The target is translation initiation factor IF-1.

Target sequence: MSQNKDLERTGIVVESLPNIMFRVKLEPVSGQEEGEEILTYLSGKMRLHRIRVLVGDKVLLELEPYGGKARIIKRL

Starting binder: PSEEEEEELRREIRFYFRLFDDVFFAVMTTKSAKVAKKLLKALIEYVSKQDIKARETKELLEITLAEFERRIRQIEREERRRRRESQ

Folding the sequences together gives this model.
């Protein structure tokens, strides 16, 4: 029912890739100097509303609990 | 519409948007036209048996199918190019 907020992270788009995918540098967690870079894709909701994402944009991501994929769910 | 009907529509939207996103990721990351076509066919077969009510779900489905068709054509072009270069 409720969303698990631990699966939501923020980051900065560092590269636009083919096929509506993006490389995003995650905001670092406490105790880290830099966050990791992760492959992401644009969520269906954003595609439905034709939201464009560009290098430099701050974005909200949703991570999969059992998979390595992440999706961009909001442009901040 | 009643609160119950609205909640049912919201549940439908959450379910299908997640399903379409998962299949989208699989189609966009595969290098095999055969795999992408199989995923597209399976999605179409599954949704054709469902009573989808929400307009948003139907709209995203249409967009997603068009994205899959474009992606499949892209993979096929890449496969043909690789074959020419290996001859």
């Amino acid at each position: 029912m409720s969303q698990n907020k631990d699966l939501e992270r923020t980051g900065i788009v560092v590269e636009s890739l083919p096929n509506i995918m993006f490389r995003v540098k995650l905001e670092p967690v406490s105790g880290q100097e830099e966050g990791e870079e992760i492959l992401t894709y644009l969520s269906g909701k954003m595609r439905l509303h034709r939201i464009r994402v560009l290098v430099g944009d701050k974005v909200l991501l949703e991570l999969e609990p059992y998979g390595g994929k992440a999706r961009i769910i909001k442009r901040l | 519409p009643s609160e119950e009907e609205e909640e049912e529509l919201r549940r439908e939207i959450r379910f299908y948007f997640r399903l379409f996103d998962d299949v989208f990721f699989a189609v966009m990351t595969t290098k095999s036209a055969k795999v992408a076509k199989k995923l597209l066919k399976a999605l179409i077969e599954y949704v054709s048996k469902q009573d989808i009510k929400a307009r948003e779900t139907k709209e995203l489905l249409e967009i997603t199918l068009a994205e899959f068709e474009r992606r499949i054509r892209q993979i096929e072009r890449e496969e043909r190019r690789r074959r020419r270069e290996s001859q």

All structures and binding effects described here are predicted by computation, and none has been measured.

Trial 1 makes the binder substitution F24W, which is likely a wash against the parent, the best design so far. F24, in helix 1, rests against target I20, Y41 and R47. The larger indole keeps these and reaches target N19 and M21, while binder F25 also picks up M21. The site appears to have room for a bigger aromatic ring, though the extra contact brings no clear gain.

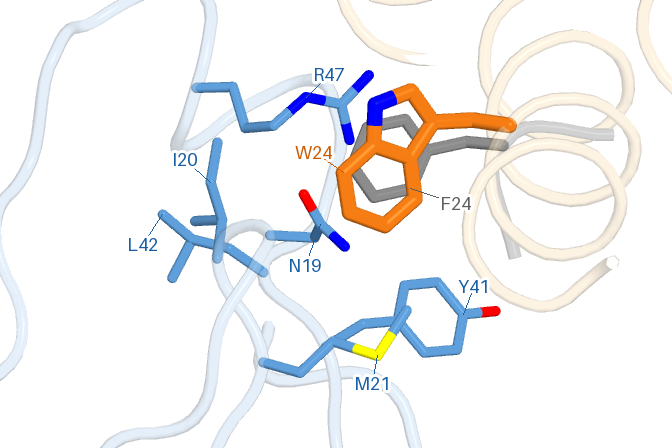
F24W near target N19, I20, M21, Y41 and R47, with the old side chain in gray, the new in orange and target residues in blue. Here and below, any dashes link polar atoms that lie close in one sampled model; only those that persist from model to model count as bonds in the text.

Trial 2, D21L/E59D/E67Q, seems to hurt predicted binding severely, and no reliable complex emerges. In the parent, D21 in helix 1 forms salt bridges with target R47 and R71, hydrogen-bonds to the G44 backbone and lies against Y41 and S43. In helix 3, E67 also pairs with target R47, while E59 only grazes L48. Removing acids that face arginines is a plausible cause, but the substitutions are not tested separately.

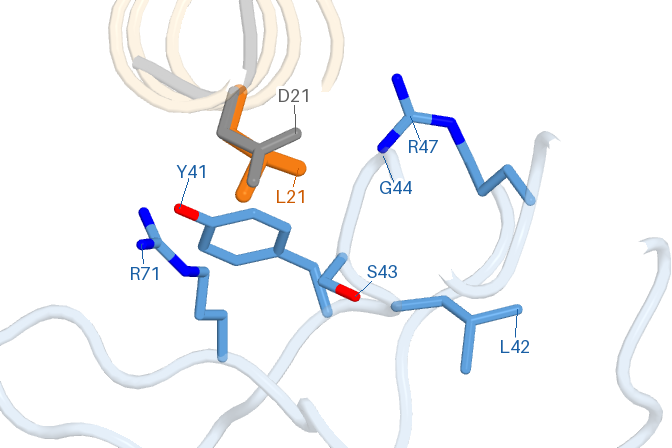
D21L laid onto the parent's pose, near target Y41, S43, G44, R47 and R71.

Versus the parent, A54D in trial 3 is predicted to bind better, and it is carried forward. Neither alanine nor aspartate at this loop position keeps a steady hold on the target. Elsewhere, binder T29 gains contact with target M21. Aspartate often suits loops and may act through the binder's shape, but the contacts leave the gain largely unexplained.

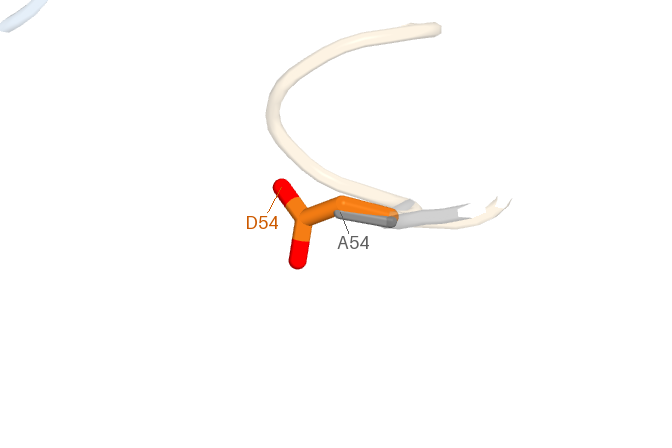
A54D, with no target residue close enough to be drawn.

With I63H in trial 4, the modelled association seems to deteriorate. I63, in helix 3, sits against target L48, a natural pairing of aliphatic side chains. The more polar histidine gives this up and only brushes target R47, which may account for the loss in this parent.

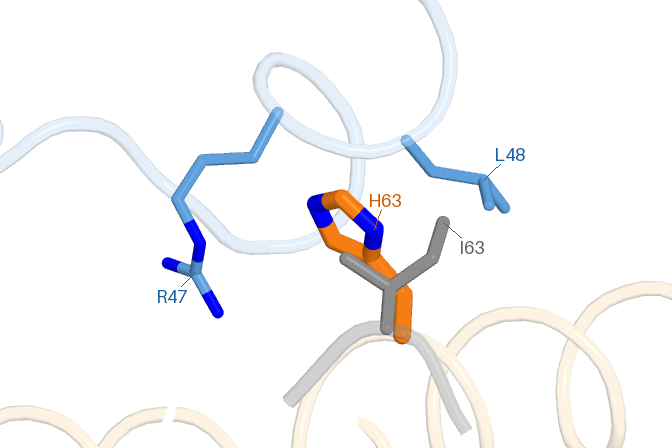
I63H beside target R47 and L48.

D22P in trial 5 is likely a major setback, leaving no dependable binding pose. D22 lies near target E64, a like charge, so removing it might seem harmless. Proline, however, lacks the amide hydrogen that a helix needs, and it probably distorts helix 1 right beside binder D21.

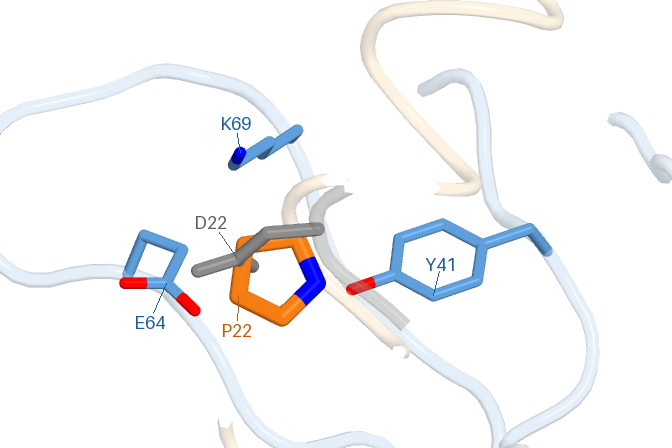
D22P near target Y41, E64 and K69.

Trial 6 returns to F24W, now alongside D54, and it seems not to matter for predicted binding. Tryptophan touches the same target residues as phenylalanine: I20, Y41 and R47. Binder F25 gains target M21 while binder D21 loses target Y41, shifts that may offset each other.

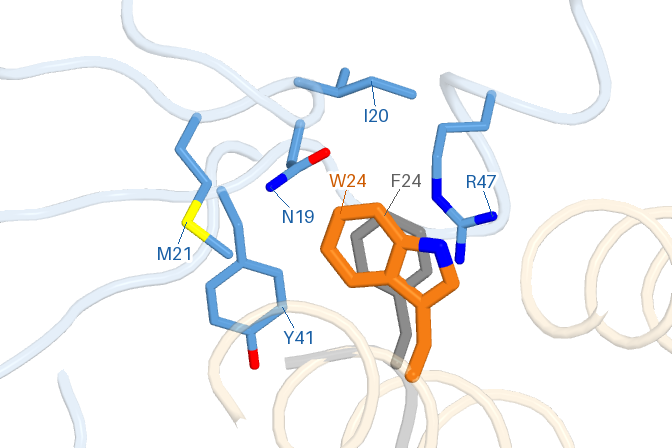
F24W among target N19, I20, M21, Y41 and R47.

Versus the parent, F17G in trial 7 is expected to bind about equally well. The phenyl ring in helix 1 covers target K45 and L48, whereas glycine only skims R71. Binder I63 and E67 now settle against target R47, which may compensate for the missing ring.

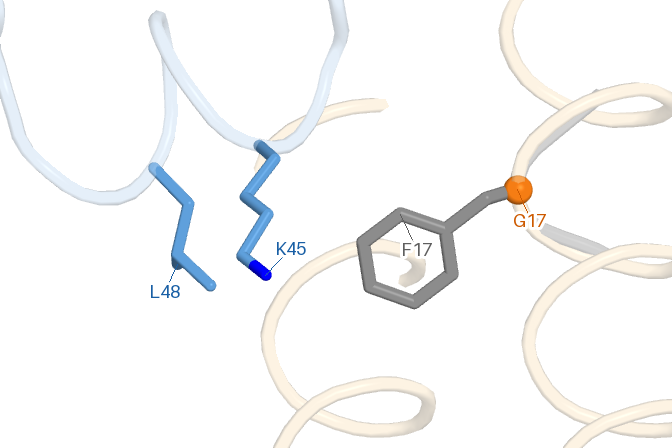
F17G beside target K45 and L48.

With R14E in trial 8, the computed association seems to hold. R14, in helix 1, touches target M1, and glutamate finds no lasting partner. That even a charge reversal passes suggests this contact with the target's N-terminus contributes little.

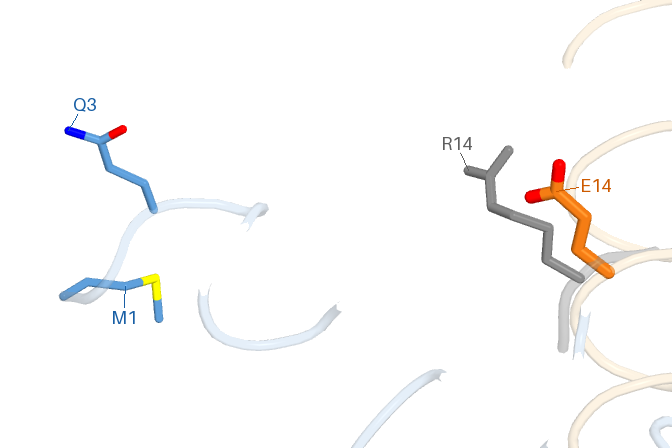
R14E near target M1 and Q3.

F17A in trial 9 is likely a wash. Like glycine, alanine gives up target K45 and L48 and barely reaches R71. Binder L60 picks up target L48, and binder I63 and E67 again lean on target R47. Helix 3 appears able to make up for a small residue at position 17.

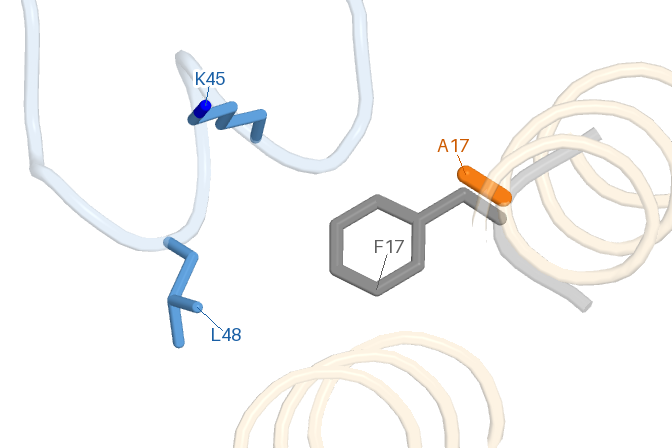
F17A beside target K45 and L48.

Trial 10, T29A, seems to make little difference to predicted binding. T29 in helix 1 rests on target M21, which the shorter alanine hardly reaches. Binder F25 takes up M21, perhaps making the threonine dispensable. Binder F17 also gains target G44, and binder M28 trades its packing against target N19 for a backbone hydrogen bond.

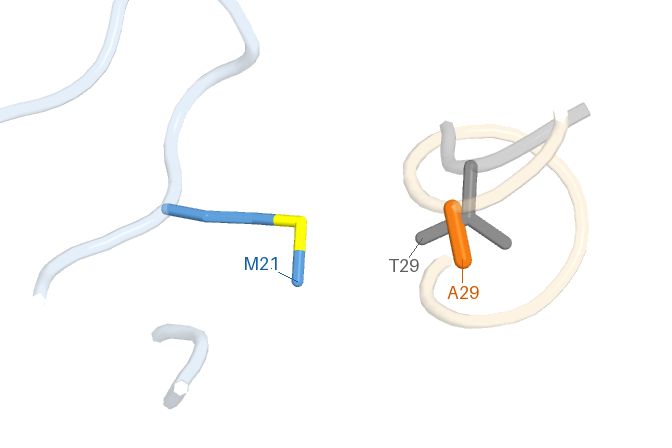
T29A beside target M21.

Versus the parent, R14Q/F17M/F24M in trial 11 is predicted to bind far worse, with no credible pose. The residues replaced had contacted target M1 (from R14), K45 and L48 (from F17), and I20, Y41 and R47 (from F24). Since positions 14 and 17 tolerate other changes, suspicion falls on the loss of the flat ring at 24, although F24M is never tested alone.

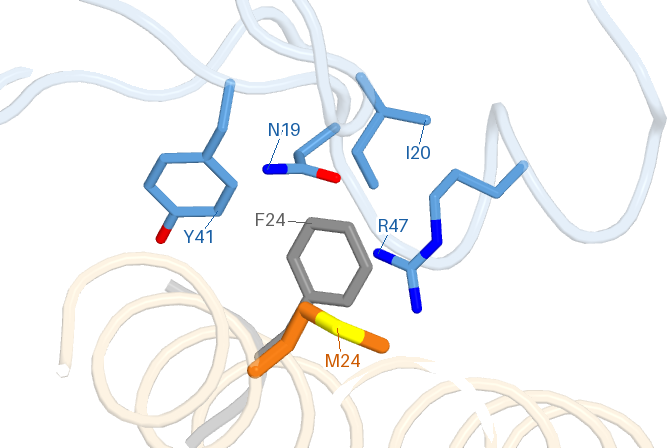
F24M near target N19, I20, Y41 and R47.

With M28N in trial 12, the modelled association seems to deteriorate sharply. Both side chains, in helix 1, lie against target N19, and contact with target M21 passes from binder T29 to F25. These small shifts do not explain so large a loss. Asparagine is more polar than methionine and a poorer helix former, either of which could matter.

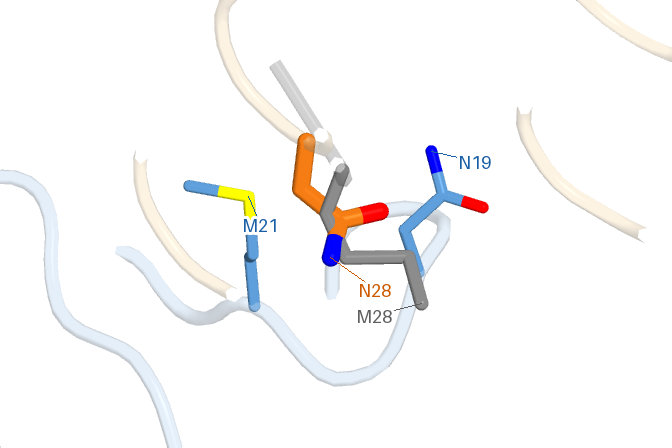
M28N near target N19 and M21.

F17G/I63H/R70E in trial 13 is likely an improvement, and all three substitutions are carried forward. Position 17 exchanges its packing against target K45 and L48 for a backbone hydrogen bond to R71. H63 keeps the isoleucine's contact with target L48 and adds R47. Position 70, in helix 3, has no steady partner before or after. Binder F25 gains target M21 and binder E67 packs against target R47, while binder F24 loses target I20 and binder E56 loses its packing against target L48.

Alone, F17G is neutral and I63H is unfavorable. Removing the ring may give histidine room to settle, or E70 may suit the basic face of the target, but no single substitution can be credited.

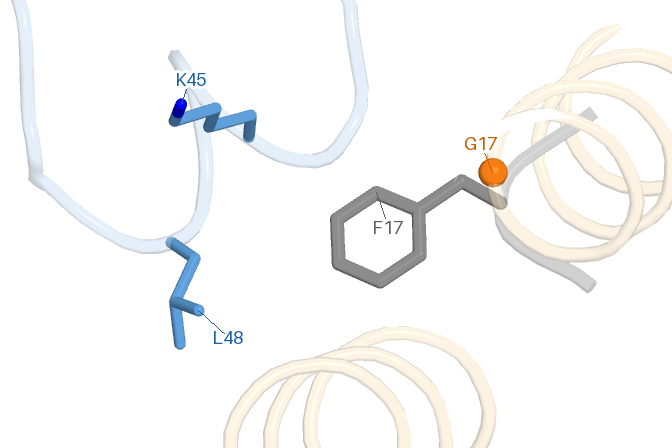
F17G beside target K45 and L48.

Trial 14, D21V, seems to hurt predicted binding badly, and no trustworthy pose remains. Valine cannot reproduce the aspartate's salt bridges with target R47 and R71 or its hydrogen bond to the G44 backbone. This substitution isolates position 21 and, in keeping with trial 2, suggests that a hydrophobic side chain is a poor fit for this charged site.

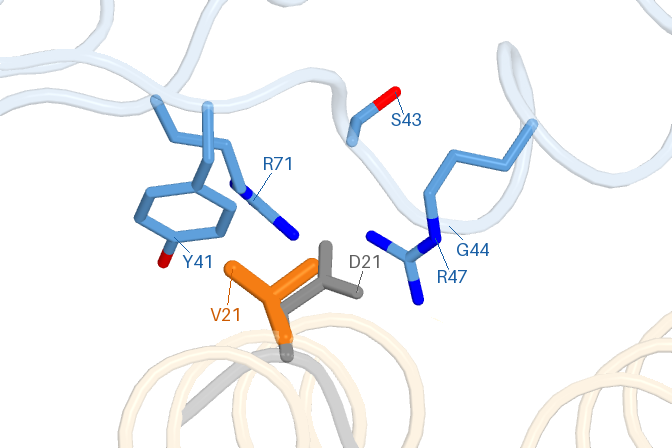
D21V laid onto the parent's pose, near target Y41, S43, G44, R47 and R71.

Versus the parent, E7D in trial 15 is expected to bind about as well. The change shortens an acid early in helix 1 while keeping its charge, and neither version holds a steady contact with the target.

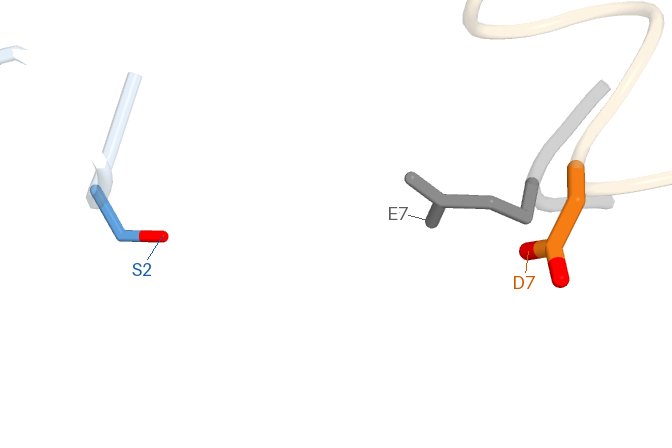
E7D near target S2.

With F24W in trial 16, the computed association seems to improve, and the substitution is kept. In this parent, F24 touches target Y41 and R47 but no longer I20, and the larger indole restores that contact. This may be why tryptophan helps here but not in trials 1 and 6, where phenylalanine already reaches I20.

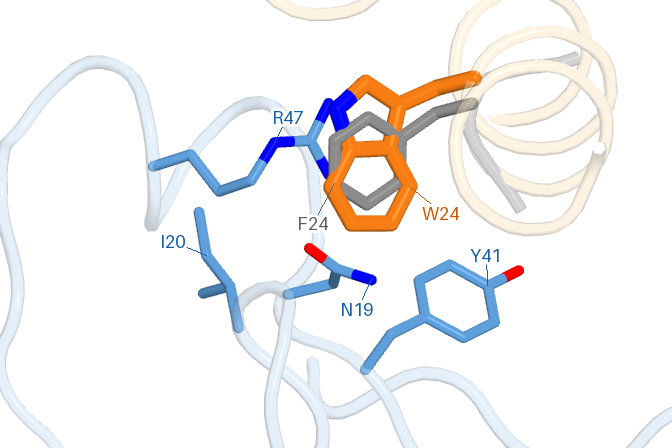
F24W among target N19, I20, Y41 and R47.

R18V/F25R/M28L in trial 17 is likely a severe setback, with no convincing complex. In helix 1 of the parent, R18 forms salt bridges with target E62 and E64, despite lying near R71. F25 nestles against target M21, L39, Y41 and K69, and M28 only grazes N19 and M21. Valine cannot pair with the acids, and arginine at 25 brings a positive charge to a mostly hydrophobic patch beside a lysine. Either could be costly, but the blame cannot be divided among the three substitutions.

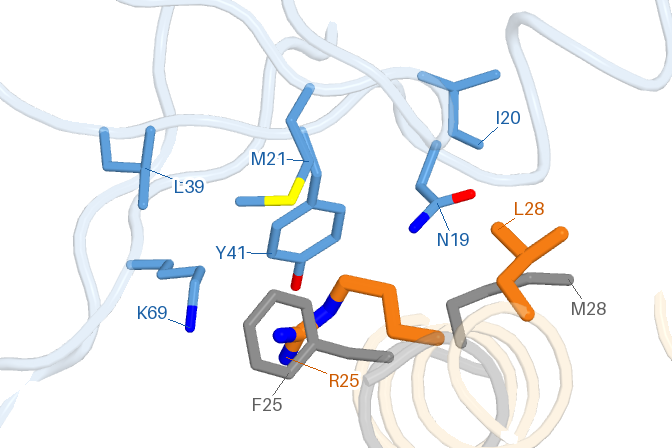
F25R and M28L near target N19, I20, M21, L39, Y41 and K69.

The best design overall comes from trial 16 and carries F17G/F24W/A54D/I63H/R70E. It is predicted to bind far better than the starting binder, with a confidently modelled interface.

Final binder: PSEEEEEELRREIRFYGRLFDDVWFAVMTTKSAKVAKKLLKALIEYVSKQDIKDRETKELLEHTLAEFEERIRQIEREERRRRRESQ

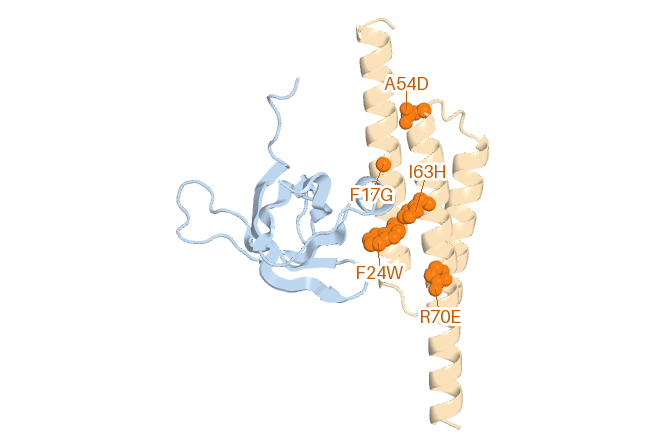
The final complex, with the target in pale blue, the binder in pale orange and the side chains that differ from the start as orange spheres.

Against IF-1, the predictions favor an intact helix 1 that combines charge pairing with aromatic packing. The clearest preference is for aspartate at binder position 21, facing target R47, R71 and the G44 backbone. They favor a large aromatic at 24, over target I20, Y41 and R47, with tryptophan ahead in the final setting. Binder F25 covers the patch around target M21, L39 and Y41, and binder R18 pairs with target E62 and E64, though neither is tested alone.

Helix 3 completes the modelled interface, with binder E56 hydrogen-bonding to target H49, L60 against G44, H63 against R47 and L48, and the acidic E67 paired with R47. Histidine at 63 is favored only in the company of G17 and E70. Aspartate is preferred to alanine at loop position 54, while positions 7, 14, 17 and 29 tolerate the single changes tried. The predictions argue against a hydrophobic residue at 21, proline at 22, asparagine at 28, and combinations that strip the aromatic ring from 24 or 25.